Engineer: What is the target, and where does the binder sit?

Analyst: It is a transglycosylase SLT domain-containing protein from Vibrio. The site spans helices and loops, with a hydrophobic patch bordered largely by lysines and arginines.

Engineer: Here is the target sequence: MLTNNLTLKYLFIIALMAFSQAAVSGATRDMIYQKELKKLIPYKSCVTNAARKYRVPEWVLLAVLRHENGPINGFLVNSNGSKDYGVSCINDLRIKDFHRDGLTMVTPERLMEDPCFAIFATAYLLKKEYLKERRINGRPDENIWIIASSNYHYHYKGKKPALHETYKSKIKNTLSRFKSHINSAKQSQIAKN

And the starting minibinder, 63 residues long: MIMDFLREIDASQGLEREDAEFFILTLEFFIQHSGPGPTDEDAFAKLEYLLRKVRRAARRRRQ

Structure prediction before any mutation:
């Protein structure tokens, strides 16, 4: 009655970490943008550069940007009257967080008007949430990145912990779609070669 | 590279890795996204402020 559940769990985690650490190929990345992130195609290099600069897995950054799907040159209004700005939907409360970190150049106008700036701000917040969570626990890095991606918008100790769980589920679903696009791109390359 | 320098300081000064990485994250964002580049005084003041903040957080965790 030896269980391999722990061994399989570690192999699954290792495979996910390898996926998250591997650079997304140009052709695979193009497919993800065409299928999921068309309005961000002009800013592909910003996504890659922000992920590289802050050592954030590019798949995490892409999944958050896909899920947030915010407007260029616009904002969304929340039920409490606060606003989510730009392509990455950075909230007024998060702007206060940036200012507490001494980063006063983060403004609603800049987040709305400069998608590359918004993308770098998103990568900053994701890394900040990762570091906060990494310190608290010994969870595998992949699980920490999933928690960080949801803490980006709904902290699990915040007012709406059910929305944190829903956001995590949506990020996982988005990642599953990315894997499906990657597999389809590989099949097309093999057939054409 | 500033990250390599700060990692060496972290190793010699006893900073937690996460605190050092957060300091580097914040400083790099500041440098890249400040207007016409920070002055030496502005960069130094930012470094000192963030170092103090990181060190306070590290002391709380040791309890």

How do they meet?

Analyst: The binder's second helix lies across the patch, and its third reaches the edge around target Asp101. All structures and binding effects here are computed, and none has been tested experimentally. Each design is compared with its parent, the best design so far.

Engineer: P38L changes a binder loop proline that has no stable target contact. What happens?

Analyst: The design ranks better and becomes the parent. Leucine makes no stable contact either, so the interface doesn't explain the gain.

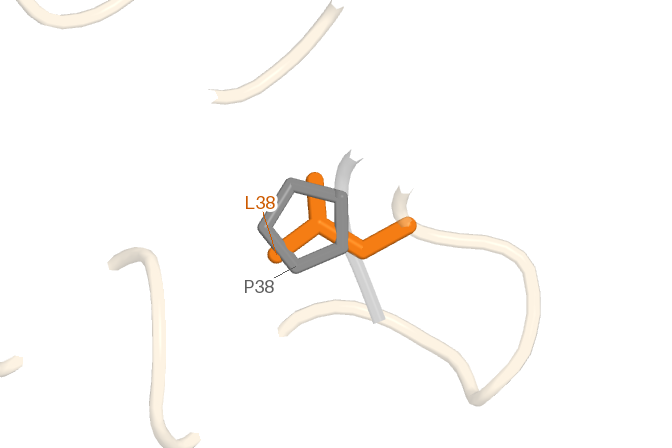
P38L, with the old side chain gray and the new one orange; target residues, blue in other close-ups, are too distant to appear. These views use one predicted model apiece and draw its polar contacts as dashes; the text follows the consensus of the predictions, so the two can differ.

Engineer: Binder His33 hydrogen-bonds through its backbone to target Arg110 and rests against Phe117 and Phe120. What about H33I?

Analyst: Predicted binding is far weaker, and the parent stays. The binder can't be placed reliably. A β-branched side chain may suit both the helix and those aromatic rings poorly.

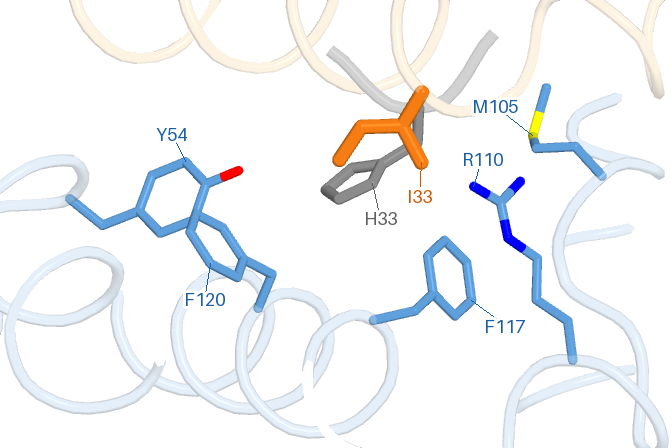
H33I beside target Arg110, Phe117 and Phe120.

Engineer: K53E reverses the charge of binder Lys53, which forms a salt bridge with target Asp101.

Analyst: It ranks about the same and isn't kept. Glutamate loses the contact, while binder Lys46 gains a hydrogen bond to the backbone of target Asp101. The bridge seems dispensable, or its loss is offset.

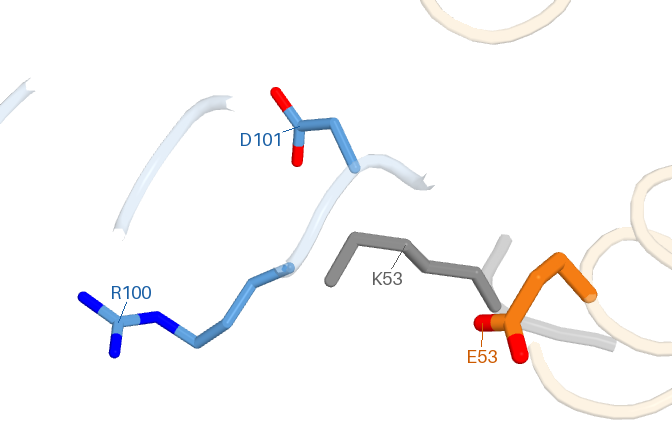
K53E near target Arg100 and Asp101.

Engineer: How does L25A fare? Binder Leu25 nestles among target Tyr54, Tyr124, Lys127 and Lys128.

Analyst: It ranks far worse and is dropped. No dependable bound arrangement emerges. Alanine is probably too small to fill the space between the tyrosine rings and the lysines' hydrocarbon stems.

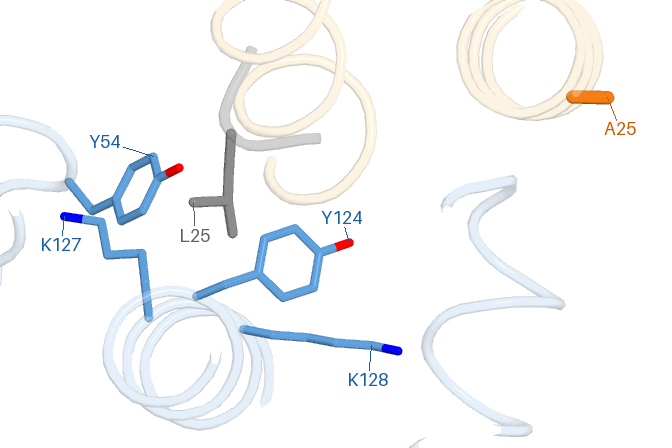
L25A overlaid on the parent's pose, with target Tyr54, Tyr124, Lys127 and Lys128.

Engineer: And F23V? Binder Phe23 is on the second helix, without a lasting target contact.

Analyst: This design far outperforms the parent in silico and replaces it. Valine doesn't engage the target either, but binder Thr26 now leans against target Tyr124 instead of Asp101. The smaller residue may let the helix settle differently.

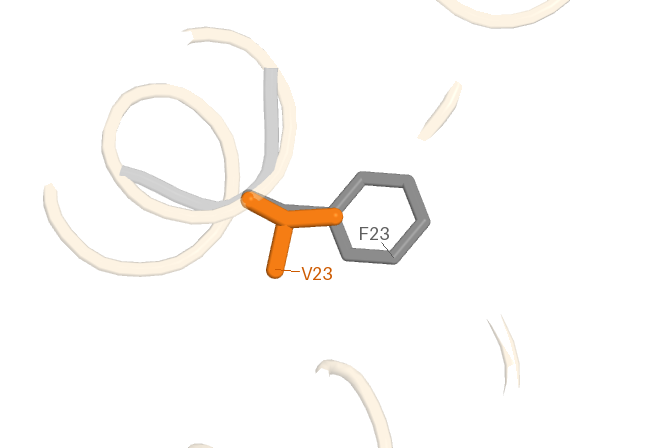
F23V, with no target residue near enough to show.

Engineer: Binder Lys46, on the third helix, touches target Gly102 and hydrogen-bonds to its backbone. What does K46Q do?

Analyst: Predicted binding is essentially unchanged, so lysine stays. Glutamine still touches target Gly102 and bonds to the backbone of Asp101 instead, suggesting that either polar side chain serves.

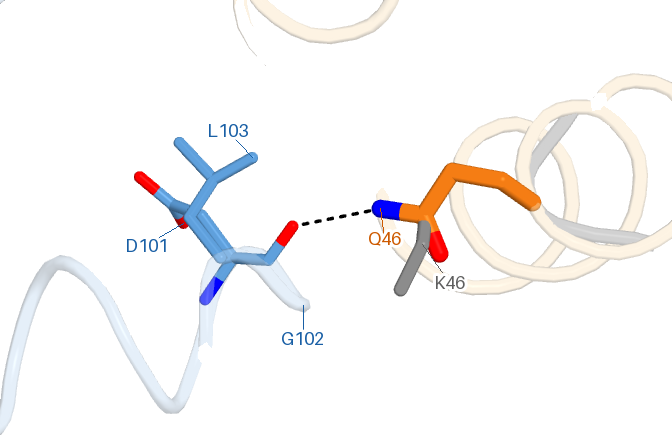
K46Q alongside target Asp101, Gly102 and Leu103.

Engineer: H33L replaces the binder histidine that meets target Arg110, Phe117 and Phe120.

Analyst: It is predicted to impair binding and is set aside. Leucine touches target Met105 and Phe117 but loses Phe120 and the Arg110 bond, and binder Phe29 loses some packing. Taken with isoleucine, this suggests that hydrophobic bulk can't replace histidine's flat, polar ring.

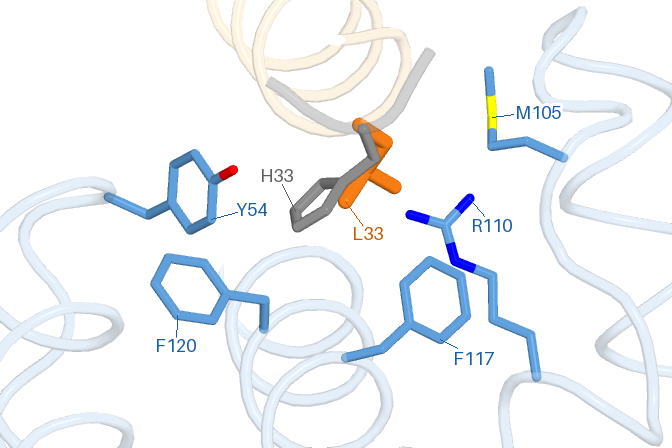
H33L with target Met105, Arg110, Phe117 and Phe120.

Engineer: What about Q32S? Binder Gln32 hydrogen-bonds to target Lys53 and lies against it and Phe120.

Analyst: The ranking hardly moves, and the parent remains. Serine keeps the hydrogen bond without the packing, so that packing probably adds little.

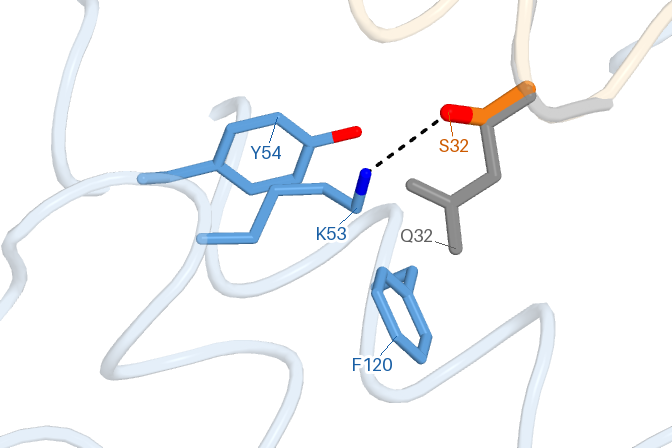
Q32S near target Lys53, Tyr54 and Phe120.

Engineer: Binder Glu21 touches target Leu131 and forms a salt bridge with Arg134. How does E21N compare?

Analyst: It underperforms severely in silico and is discarded. The binder's placement becomes uncertain. Shorter and neutral, asparagine presumably can't supply the reach and charge that the arginine favors.

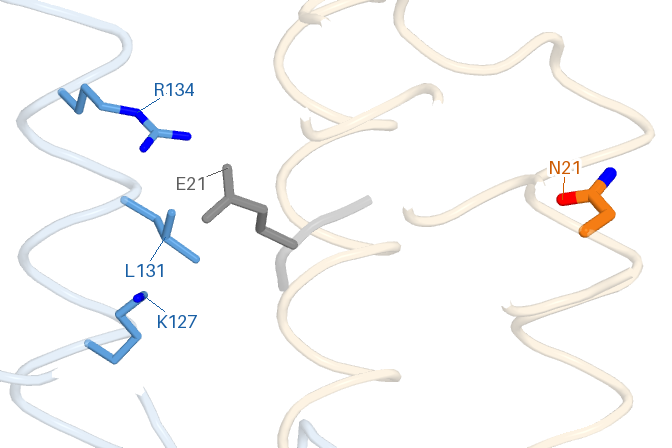
E21N superimposed on the parent's pose, with target Lys127, Leu131 and Arg134.

Engineer: F22I replaces a binder ring that lies against target Asp101 and Lys128.

Analyst: That ranks worse, so phenylalanine stays. Isoleucine contacts target Leu131 instead, and binder Phe29 loses touch with target Tyr54 and Phe120. The broad ring may help seat the whole helix.

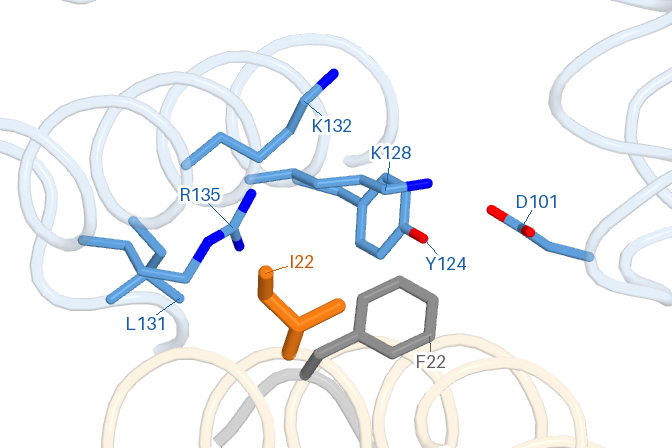
F22I among target Asp101, Lys128 and Leu131.

Engineer: Binder Asp19 forms a salt bridge with target Arg135. What follows from D19W?

Analyst: Predicted binding is much weaker, and the mutation isn't kept. Tryptophan rests against that arginine, but the salt bridges from both binder Asp19 and Glu16 disappear. A bulky neutral ring likely disrupts this charged cluster.

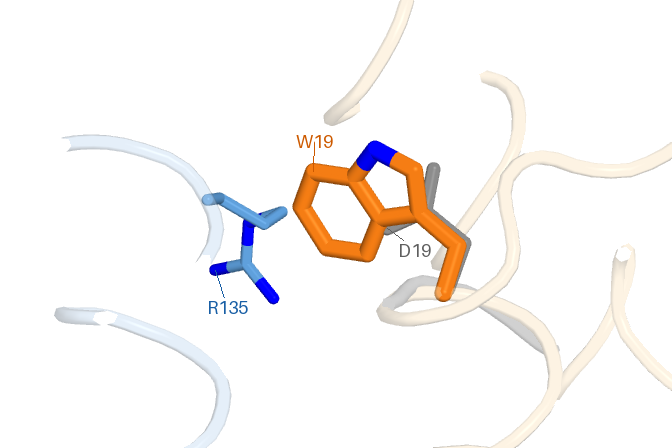
D19W beside target Arg135.

Engineer: And D19Q, at that same partner of target Arg135?

Analyst: It ranks worse, leaving the parent in place. Glutamine only grazes the arginine. Both replacements remove the negative charge, which suggests that polarity alone is insufficient here.

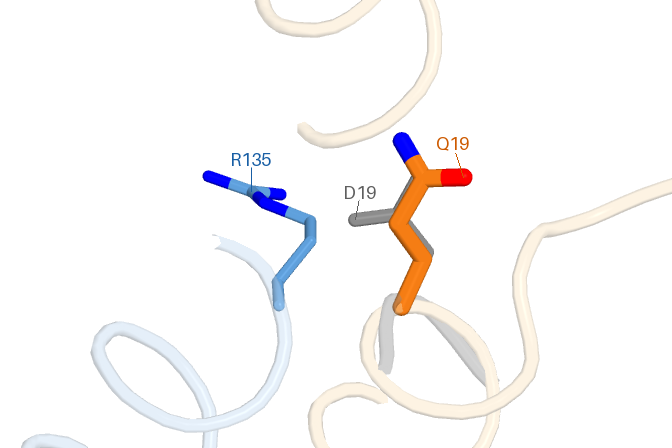
D19Q beside target Arg135.

Engineer: Y49F removes the hydroxyl from binder Tyr49, a third-helix residue that hydrogen-bonds to the backbone of target Arg100.

Analyst: The design is about level with the parent in silico and isn't adopted. Phenylalanine merely brushes target Arg100, Asp101 and Gly102, so the bond appears to matter little.

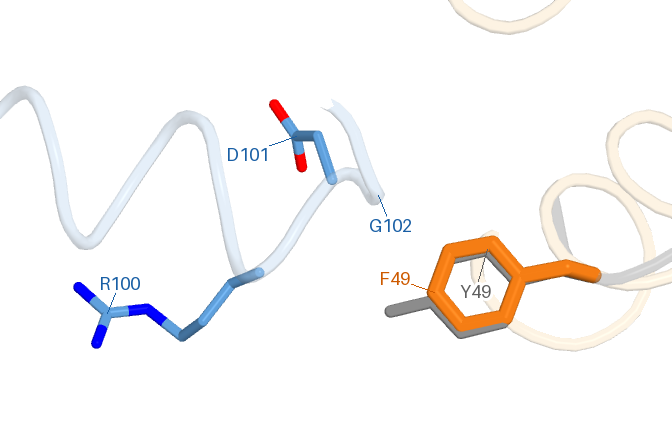
Y49F near target Arg100, Asp101 and Gly102.

Engineer: What if Y49G removes that whole side chain from beside target Arg100?

Analyst: It also ranks about the same, and tyrosine stays. Glycine has no lasting contact, while binder Lys53 picks up a bond to the backbone of target Arg100. Even the ring seems optional.

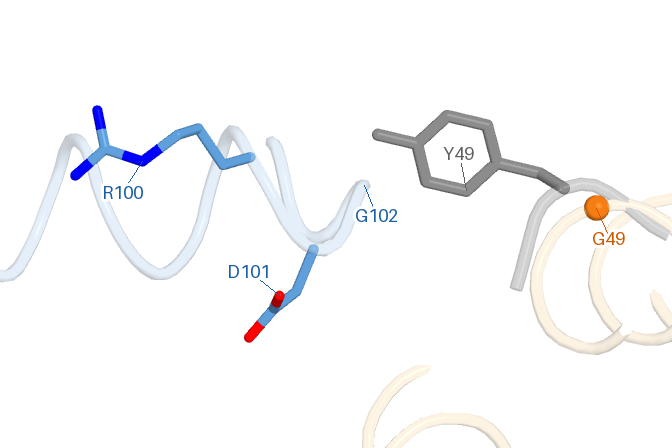
Y49G near target Arg100, Asp101 and Gly102.

Engineer: Binder Thr26 sits against target Leu103 and Tyr124, hydrogen-bonding to the tyrosine. How does T26R do?

Analyst: It underperforms in silico and is dropped. Arginine touches target Asp101 and Tyr124 but loses Leu103 and the hydrogen bond. Contacts from binder Tyr49 and Lys53 are also disturbed. The long side chain probably crowds a spot suited to a small one.

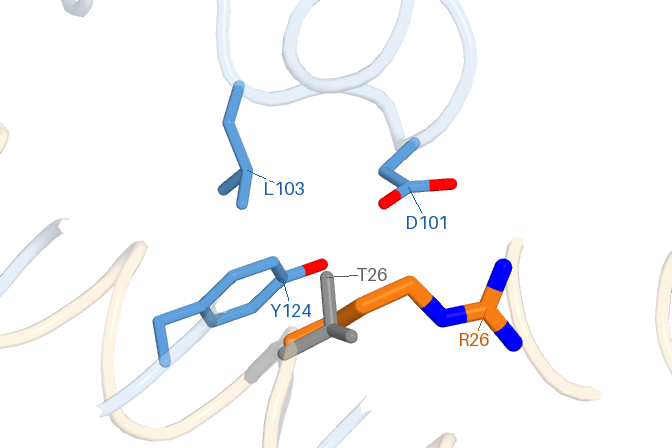
T26R among target Asp101, Leu103 and Tyr124.

Engineer: D10V is on the binder's first helix, where Asp10 has no persistent target contact.

Analyst: It is predicted to improve binding and is carried forward. Valine also stays clear of the target, so contacts offer no explanation. An effect on the binder's own fold is possible.

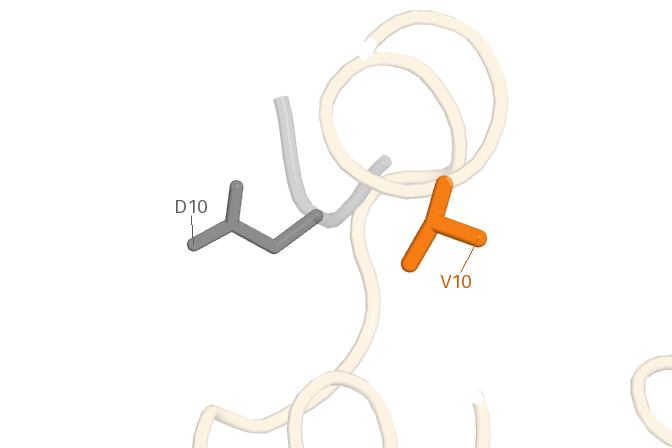
D10V, with the parent overlaid on the new pose and no target residue close enough to draw.

Engineer: Binder Ser34 just skims target Met105. What does S34A change?

Analyst: Predicted binding stays much the same, and serine is retained. Alanine makes the same glancing contact, suggesting that the hydroxyl contributes little.

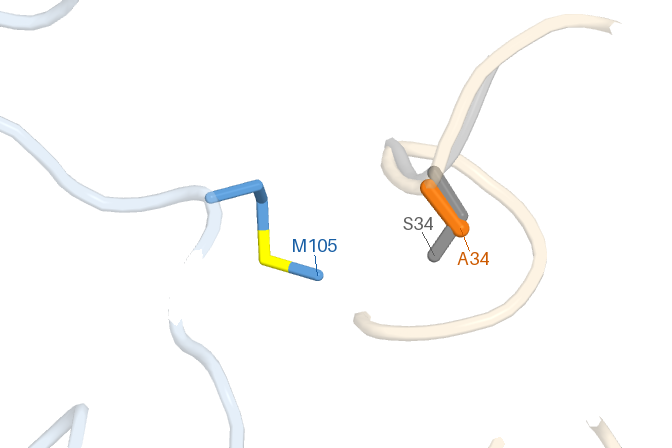
S34A next to target Met105.

Engineer: Which design is best overall?

Analyst: P38L+F23V+D10V, which ranks far better than the start and has a confidently predicted interface. Its sequence is: MIMDFLREIVASQGLEREDAEFVILTLEFFIQHSGPGLTDEDAFAKLEYLLRKVRRAARRRRQ

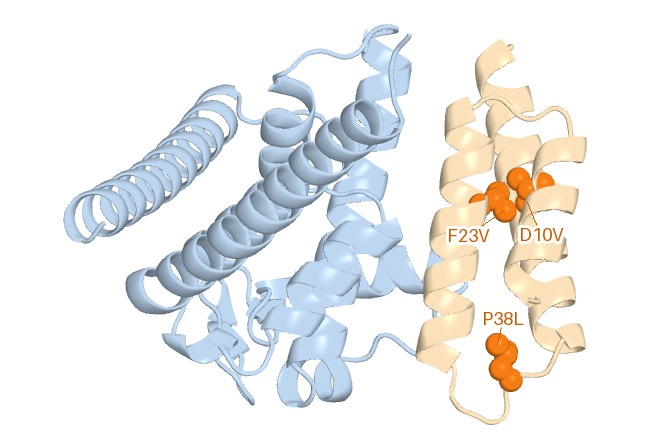
The final complex, with the target pale blue, the binder pale orange and the side chains changed by P38L+F23V+D10V as orange spheres.

Engineer: So what does this target want from a binder?

Analyst: The predictions favor a helix with a hydrophobic face and an acidic end. On the binder, that means a full-sized nonpolar residue like Leu25, an aromatic ring like Phe22, a small hydrogen-bonding residue like Thr26, and histidine at position 33. Binder Phe29 and Phe30 cover the hydrophobic patch, though no mutation tests them. Binder Asp19 and Glu21 supply negative charge for target Arg135 and Arg134.

Binder positions 32, 34, 46, 49 and 53 tolerate the mutations tried, while the predicted gains come from positions without stable target contact. The predictions argue against neutralizing those two acids, shrinking binder Leu25, putting aliphatic residues at binder positions 22 or 33, or placing a long, charged side chain at position 26.